Q: The target is a plasmid stabilization protein from Gammaproteobacteria: MQIRYEKKLLKDIKKLNNDKLKQKLKTIFELFETQNTMETIQNIKKLKSHENYYRLKISDYRLGFHYQNNIITIIRILHRKDIYKKFP

The starting binder is a nanobody, numbered sequentially along its chain: QVQLQESGGGLVQAGGSLRLSCAASGSIDDIIGMGWYRQAPGKEREFVATINILGRINYADSVKGRFTISRDNAKNTVYLQMNSLKPEDTAVYYCAVGKGRIMTPKSNVDYWGQGTQVTVSS

Backbone model:
Amino acid sequence: MQIRYEKKLLKDIKKLNNDKLKQKLKTIFELFETQNTMETIQNIKKLKSHENYYRLKISDYRLGFHYQNNIITIIRILHRKDIYKKFP
Amino acid sequence: QVQLQESGGGLVQAGGSLRLSCAASGSIDDIIGMGWYRQAPGKEREFVATINILGRINYADSVKGRFTISRDNAKNTVYLQMNSLKPEDTAVYYCAVGKGRIMTPKSNVDYWGQGTQVTVSS
Repeated sequence: MQIRYEKKLLKDIKKLNNDKLKQKLKTIFELFETQNTMETIQNIKKLKSHENYYRLKISDYRLGFHYQNNIITIIRILHRKDIYKKFP
Repeated sequence: QVQLQESGGGLVQAGGSLRLSCAASGSIDDIIGMGWYRQAPGKEREFVATINILGRINYADSVKGRFTISRDNAKNTVYLQMNSLKPEDTAVYYCAVGKGRIMTPKSNVDYWGQGTQVTVSS
């Protein structure tokens, strides 16, 4: 799969102060880079209101992304109480 | 739209050390990765080291244990500390930047610096 990272994600990561969360993110990004399909990746939910938009649960955070045509675009990493308001 | 300014090259004896620096300016807010590549006379440009989002680092096998890449995100500057230098390390060293995607040894470089000469004498 091809992986892209948006500017908003870089800003979100800069605000994180949790090294364990950053390590989990690193592992998840590596998993996306090595998998042939998103379906082998656990804890992914599809957004009901937006076609091709997904979130991945990481503790109290959610990784928001778009997936279409074998391209994953990682957009946000937000706390679960913020993801529904600010993502997509 | 990204400008890269390399510094720190020069002449050094085998076994010596050099530290390369590369500062990025311009449209820098979506830089995912920074890195170093090198080209010796008569050879193709080859991967040396990259540092990507979340501090993910990769090295060429030929430099592992001798070279260290690091990054100052506040200054958008990448460094290459080169220790235990060998004549085989003689090359022009190029700073490289990737936007929007992880830089790999073989792909996703969007901008190149002008290069800095490193010469290691025996």

A: All structures and effects on binding here are computed by a model, not measured.

Q: What does R56S+N108D do to the starting nanobody?

A: Binder Arg56, in CDR2, lies against target Lys26 and Glu30 and forms salt bridges with Glu30 and Glu33. Asn108, in CDR3, has no stable contact. The result is a large predicted loss, with no reliable placement on the target. Removing this parent's only salt bridges to those glutamates may contribute, though the edits are not separated.

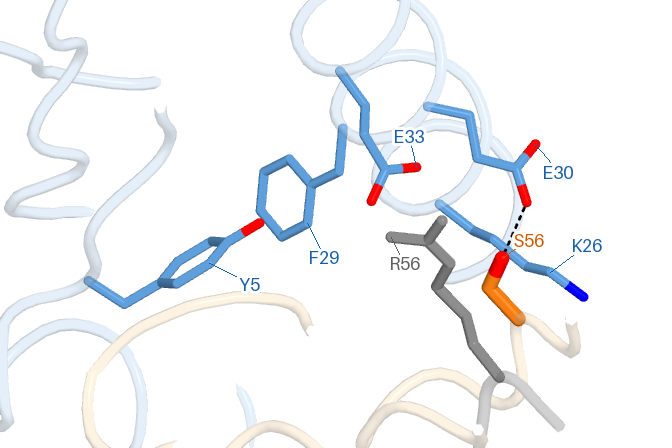
R56S is shown with the old side chain gray, the new one orange, and target Tyr5, Lys26, Phe29, Glu30 and Glu33 blue. Here and below, any dashes link polar atoms that lie close in one sampled model; the text goes by what most predictions agree on, which may be fewer bonds.

Q: How about I32N+I53L+G100L+R101G?

A: Binder Ile32 and Ile53 share target Tyr5 and Leu10, and Ile53 also reaches Ile13 and Phe29. Binder Gly100 hydrogen-bonds to Tyr5, backbone to backbone, while Arg101 rests against target Arg4. This candidate ranks far lower, and its position is uncertain. Putting polar asparagine on a hydrophobic patch and losing glycine's flexibility are both plausible costs.

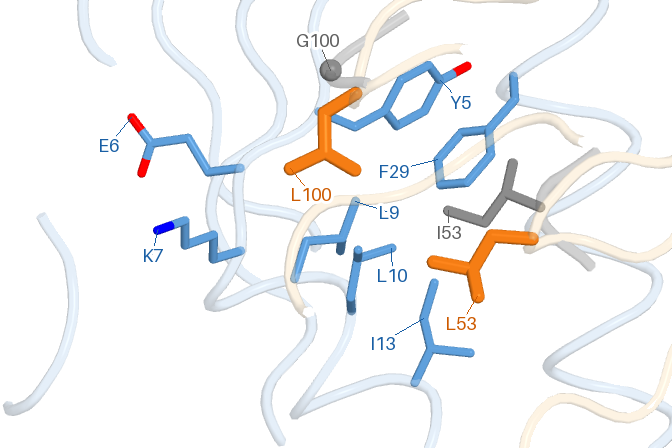
I53L and G100L are overlaid on the parent's pose, with target Tyr5, Glu6, Lys7, Leu9, Leu10, Ile13 and Phe29.

Q: And R56S+N58K?

A: Arg56 bridges to the target glutamates, whereas binder Asn58 has no regular partner. Computed binding goes down, so the starting design remains the parent. There is no dependable structure to inspect, but a nearby lysine apparently does not make up for the arginine in this setting.

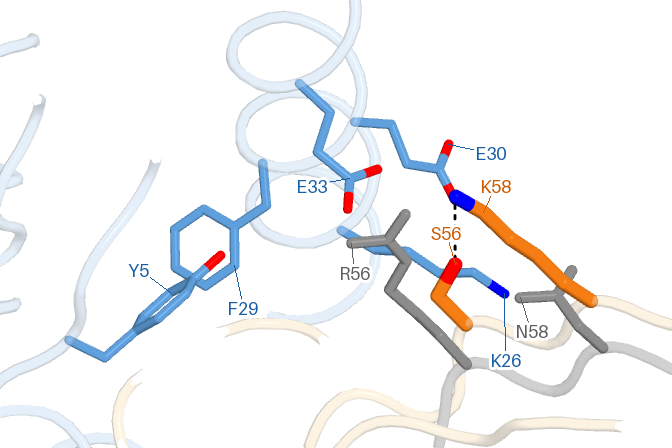
R56S and N58K appear with target Tyr5, Lys26, Phe29, Glu30 and Glu33.

Q: What happens with I53F+N58K+I102D+T104V?

A: Binder Ile53 sits on the hydrophobic patch and Ile102 touches target Tyr5, while Asn58 and Thr104 make no lasting contact. The modelled interface improves, and this becomes the parent.

Phe53 covers target Tyr5, Leu9, Leu10 and Ile13, and Lys58 forms a salt bridge with target Glu33. Asp102 lies near that same negative charge, and Val104 has no steady partner. Binder Asp29 and Leu54 lose their packing against target Lys7 and Lys22, respectively. The broad aromatic ring and new charge pair may outweigh these costs, but no single edit can take the credit.

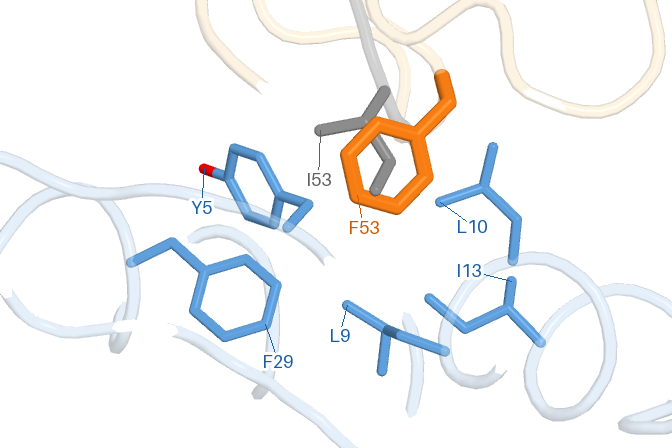
I53F is drawn among target Tyr5, Leu9, Leu10, Ile13 and Phe29.

Q: F53Y adds only a hydroxyl. What is its effect?

A: Phe53 contacts target Tyr5, Leu9, Leu10 and Ile13, and with tyrosine there, predicted affinity falls sharply. The ring keeps only Leu10, and binder Arg56 comes away from target Lys26. A hydroxyl is costly to bury without a hydrogen-bond partner, which probably makes it a poor match for this greasy surface.

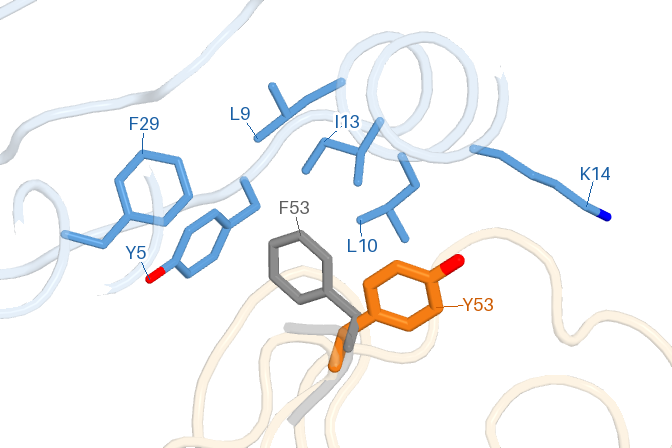
F53Y is shown beside target Tyr5, Leu9, Leu10, Ile13, Lys14 and Phe29.

Q: What comes of G98A+G100A+D102L+M103F, all in CDR3?

A: Gly100 supplies the backbone bond to target Tyr5 and Asp102 is near target Glu33, while Gly98 and Met103 lack stable contacts. The modelled interface deteriorates badly, and the nanobody shifts. Ala100 meets target Glu6 and Lys7, Leu102 meets Glu6, and the Tyr5 bond passes to binder Arg101. Binder Asp30 gains a salt bridge to Lys7, but Phe53, Leu54 and Arg56 each lose some packing. Reshaping CDR3 seems to disturb the fit of CDR2 as well.

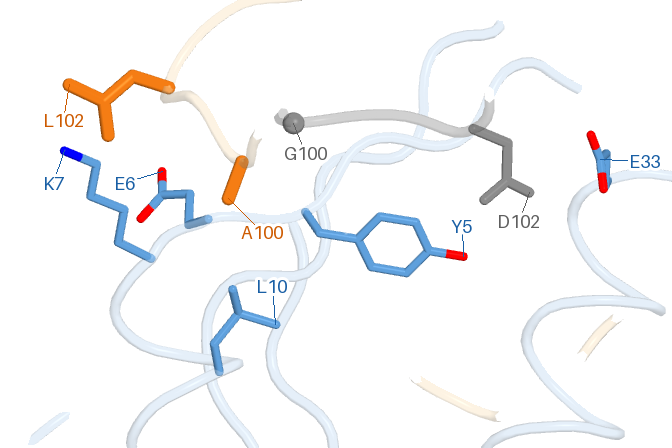
G100A and D102L appear with target Tyr5, Glu6, Lys7, Leu10 and Glu33.

Q: How does I32V fare?

A: Ile32, in CDR1, lies against target Tyr5 and Leu10. Shortening it brings a predicted gain, and the edit is carried forward. Valine keeps both partners, while binder Asp29 regains its packing on target Lys7 and Phe53 gives up target Leu9. The smaller side chain may let CDR1 settle more comfortably while staying hydrophobic.

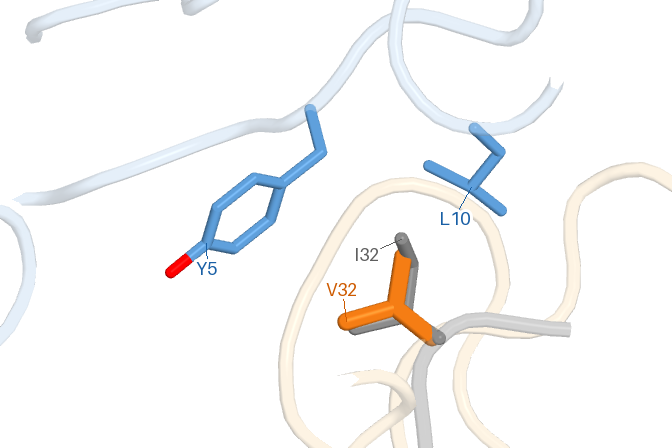
I32V is pictured against target Tyr5 and Leu10.

Q: What does R56S+N108D do on this parent?

A: Arg56 still touches target Lys26 and pairs with Glu30 and Glu33, and Asn108 is still unengaged. This time computed binding goes up, and the candidate becomes the parent. Ser56 touches and hydrogen-bonds to Glu30, while Asp108 forms a salt bridge with target Arg4.

The same edits give a large predicted loss on the starting design, so their value depends on the surrounding sequence. Perhaps Arg56 becomes dispensable once Lys58 pairs with Glu33 and the hydrophobic contacts have changed. Lys58 alone seems insufficient, given R56S+N58K.

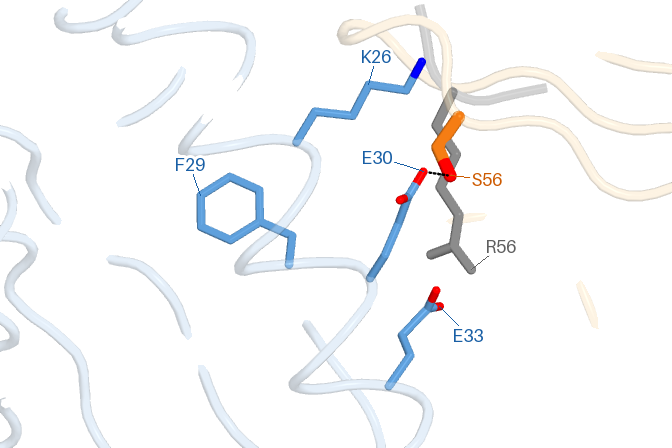
R56S is drawn with target Lys26, Phe29, Glu30 and Glu33.

Q: Where does D30E+N52D+L54F+G100R rank?

A: Binder Asp30 touches target Lys7, Asn52 grazes Tyr5, and Gly100 bonds to the Tyr5 backbone. Leu54 nestles among target Ile13, Leu25, Lys26 and Phe29. The candidate ranks far below the parent, and the model cannot place it with confidence. Crowding at positions 54 and 100 is one possible cause.

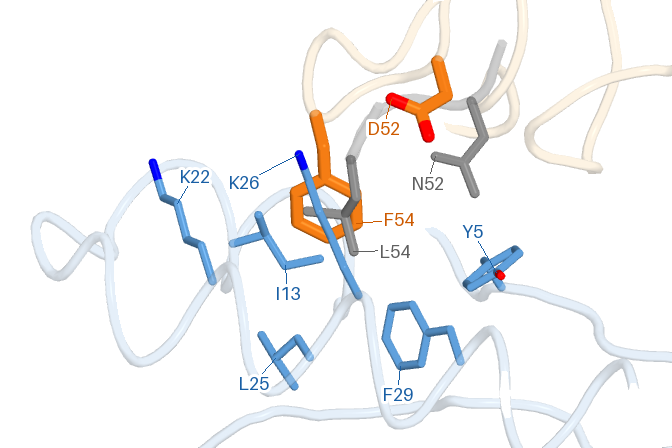
L54F and N52D are shown with target Tyr5, Ile13, Lys22, Leu25, Lys26 and Phe29.

Q: What about replacing two glycines with G98E+G100A?

A: Only Gly100 has a steady partner, target Tyr5. Predicted affinity falls a long way, and the binder changes position. Glu98 just brushes target Ile3 and Arg4, Ala100 lies on target Glu6, Lys7 and Leu10, and binder Arg101 makes backbone bonds to Tyr5 and Lys7. These new contacts may reflect a loop pushed out of its preferred alignment.

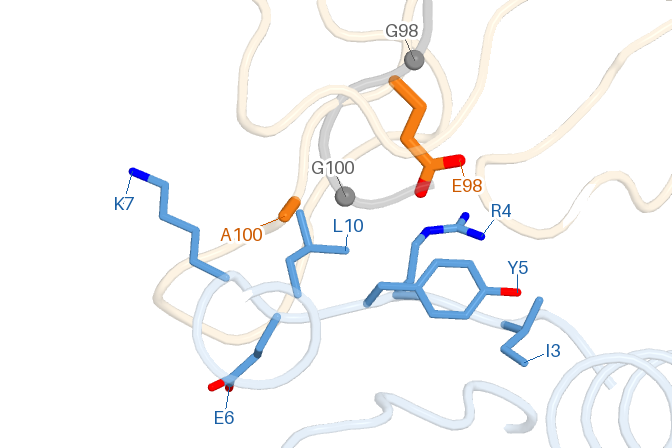
G100A and G98E appear alongside target Ile3, Arg4, Tyr5, Glu6, Lys7 and Leu10.

Q: And G100A by itself?

A: Changing only the glycine that bonds to target Tyr5 gives a predicted loss. Alanine keeps that bond, so the contacts do not explain the result. Glycine may permit a backbone shape or close approach that even a methyl group strains.

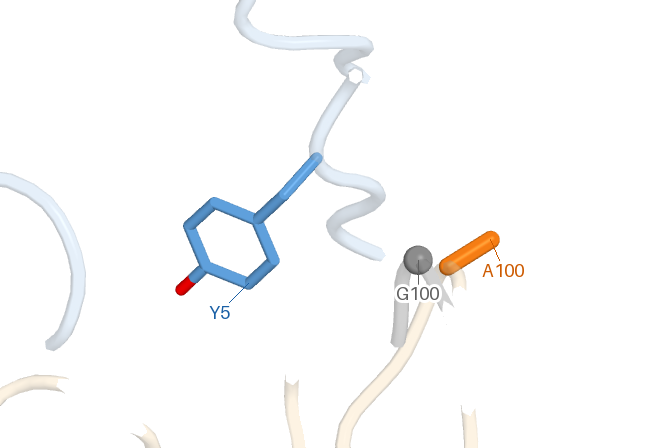
G100A is shown next to target Tyr5.

Q: What is the result of G100A+M103N?

A: Gly100 holds the Tyr5 bond, and binder Met103 has no consistent target contact. Computed binding goes down steeply. Asn103 finds no stable partner either, but Ala100 moves onto target Glu6, Lys7 and Leu10. Binder Arg101 bonds to the backbone of Tyr5 and Lys7, and Pro105 meets target Arg4. Since the loss exceeds that of G100A alone, Met103 may help support the loop.

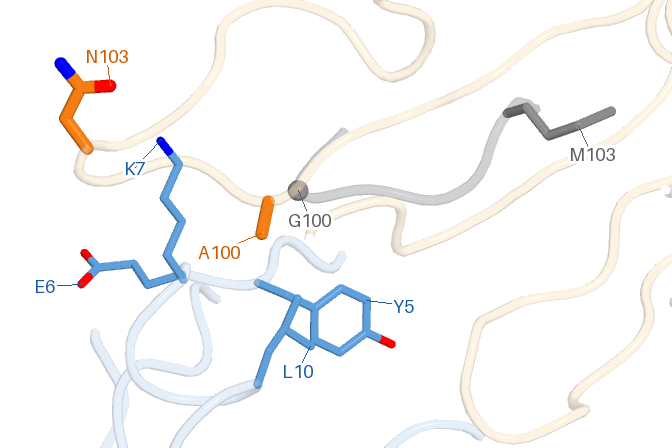
G100A and M103N are drawn with target Tyr5, Glu6, Lys7 and Leu10.

Q: How does G33I compare with the parent?

A: Gly33, in CDR1, makes no lasting contact with the target. The candidate ranks lower. Ile33 makes none either, so the contacts offer no explanation, although the added bulk might disturb the nanobody's own packing.

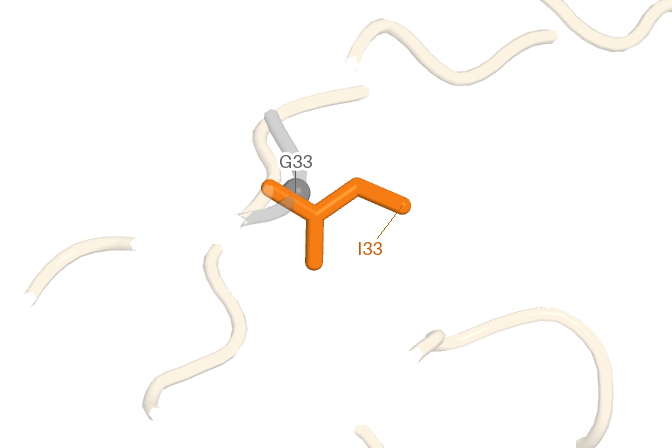
G33I is shown with no target residue near enough to draw.

Q: What does I28T+G100A give?

A: Binder Ile28 has no steady partner, while Gly100 pairs with target Tyr5. Predicted affinity falls. Thr28 stays unengaged, the Tyr5 bond survives, and binder Asp29 adds a backbone hydrogen bond with target Lys14. The outcome resembles that of G100A alone, so the alanine may account for it.

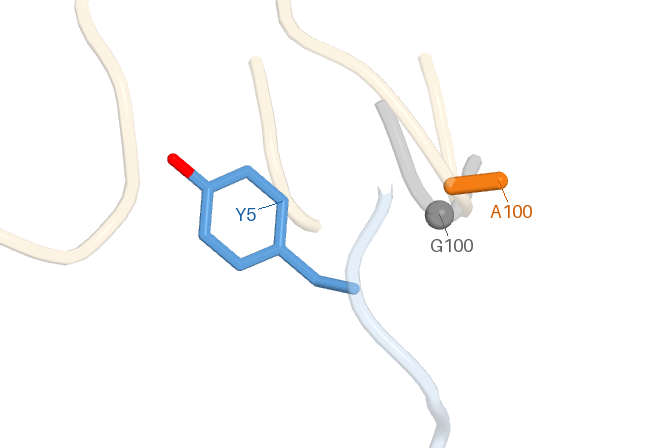
G100A is pictured with target Tyr5.

Q: And N52V+L54Y+S56I+G100E?

A: Binder Asn52 lightly touches target Tyr5, Leu54 sits against the target's helical surface, Ser56 bonds to Glu30, and Gly100 bonds to Tyr5. The predicted loss is large, and no trustworthy pose emerges. Isoleucine cannot supply serine's side-chain hydrogen bond, and the larger residues at 54 and 100 may not fit, but these effects cannot be told apart.

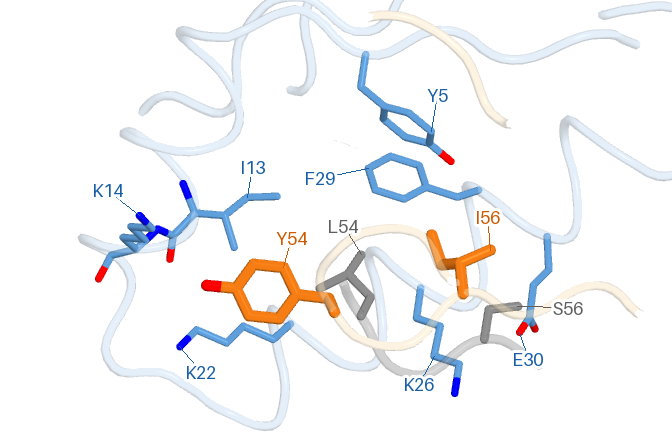
L54Y and S56I appear with target Tyr5, Ile13, Lys14, Lys22, Lys26, Phe29 and Glu30.

Q: D29G+L54V makes two residues smaller. What follows?

A: Binder Asp29 packs against target Lys7 and forms a salt bridge with it, while Leu54 spans target Ile13, Leu25, Lys26 and Phe29. The modelled interface deteriorates greatly. Gly29 merely skims target Leu10, and Val54 retains only Lys26 and Phe29. The missing charge pair, the shorter hydrophobic reach or both could be responsible.

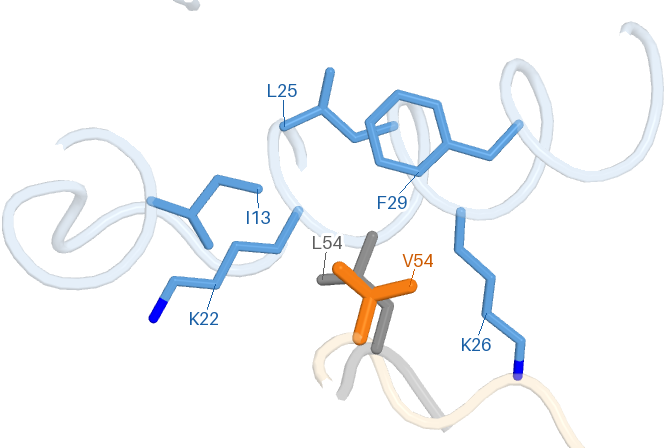
L54V is drawn among target Ile13, Lys22, Leu25, Lys26 and Phe29.

Q: How does K99L+G100A turn out?

A: Binder Lys99 has no stable contact, and its neighbour Gly100 bonds to target Tyr5. This candidate ranks much lower. Leu99 makes only glancing contact with Tyr5, and Ala100 keeps the bond. Binder Asp29 and Asp30 even gain salt bridges to target Lys14 and Lys7, respectively. The contacts leave the loss unexplained, though strain within CDR3 is possible.

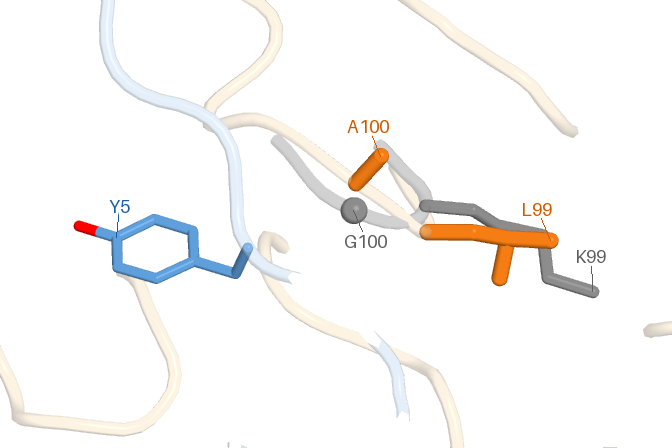
G100A and K99L are shown beside target Tyr5.

Q: What happens with P105G?

A: Pro105, in CDR3, has no regular target partner. Computed binding goes down, and Gly105 gains no contact. Trading rigid proline for flexible glycine may loosen the loop, though the contacts do not show this.

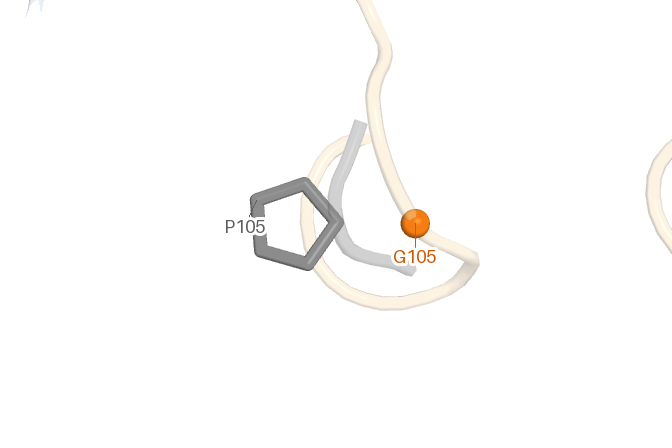
P105G appears with no target residue in drawing range.

Q: Which design ranks highest overall?

A: The parent carrying I32V+I53F+R56S+N58K+I102D+T104V+N108D ranks far above the start and has a confidently predicted interface. Its sequence is: QVQLQESGGGLVQAGGSLRLSCAASGSIDDIVGMGWYRQAPGKEREFVATINFLGSIKYADSVKGRFTISRDNAKNTVYLQMNSLKPEDTAVYYCAVGKGRDMVPKSDVDYWGQGTQVTVSS

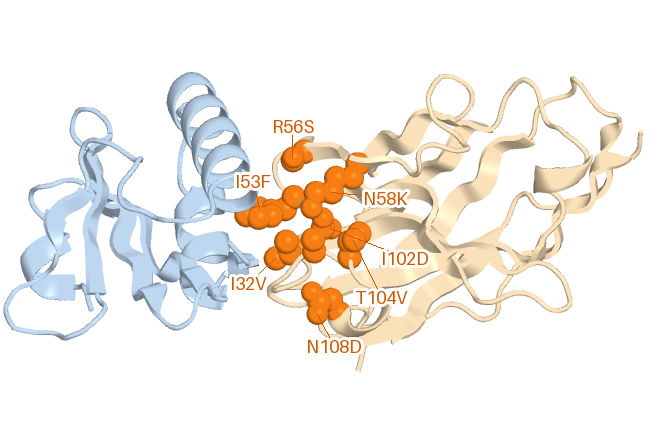
The whole final complex is shown with the target pale blue, the binder pale orange, and side chains that differ from the start as orange spheres.

Q: What does this target want from a binder?

A: The predictions favor a closely fitted hydrophobic centre: binder Val32 on target Tyr5 and Leu10, Phe53 on those residues and Ile13, and Leu54 against Ile13, Leu25, Lys26 and Phe29. They also favor glycine at binder position 100, bonded to the backbone of the target strand at Tyr5.

Around that centre, they favor complementary polar partners: binder Asp29 with target Lys7, Asp108 with Arg4, Lys58 with Glu33, and Ser56 with Glu30. Several of these arrive in combined edits, so their separate contributions are uncertain, and R56S+N108D helps only after the other retained edits are in place.

The predictions argue against a hydroxyl on the ring at 53 and against even alanine at 100. Candidates that enlarge or shorten Leu54 also rank far lower, though always alongside other edits. Binder Gly33 and Pro105 appear worth keeping, as the replacements tried lower computed binding even though neither residue steadily touches the target.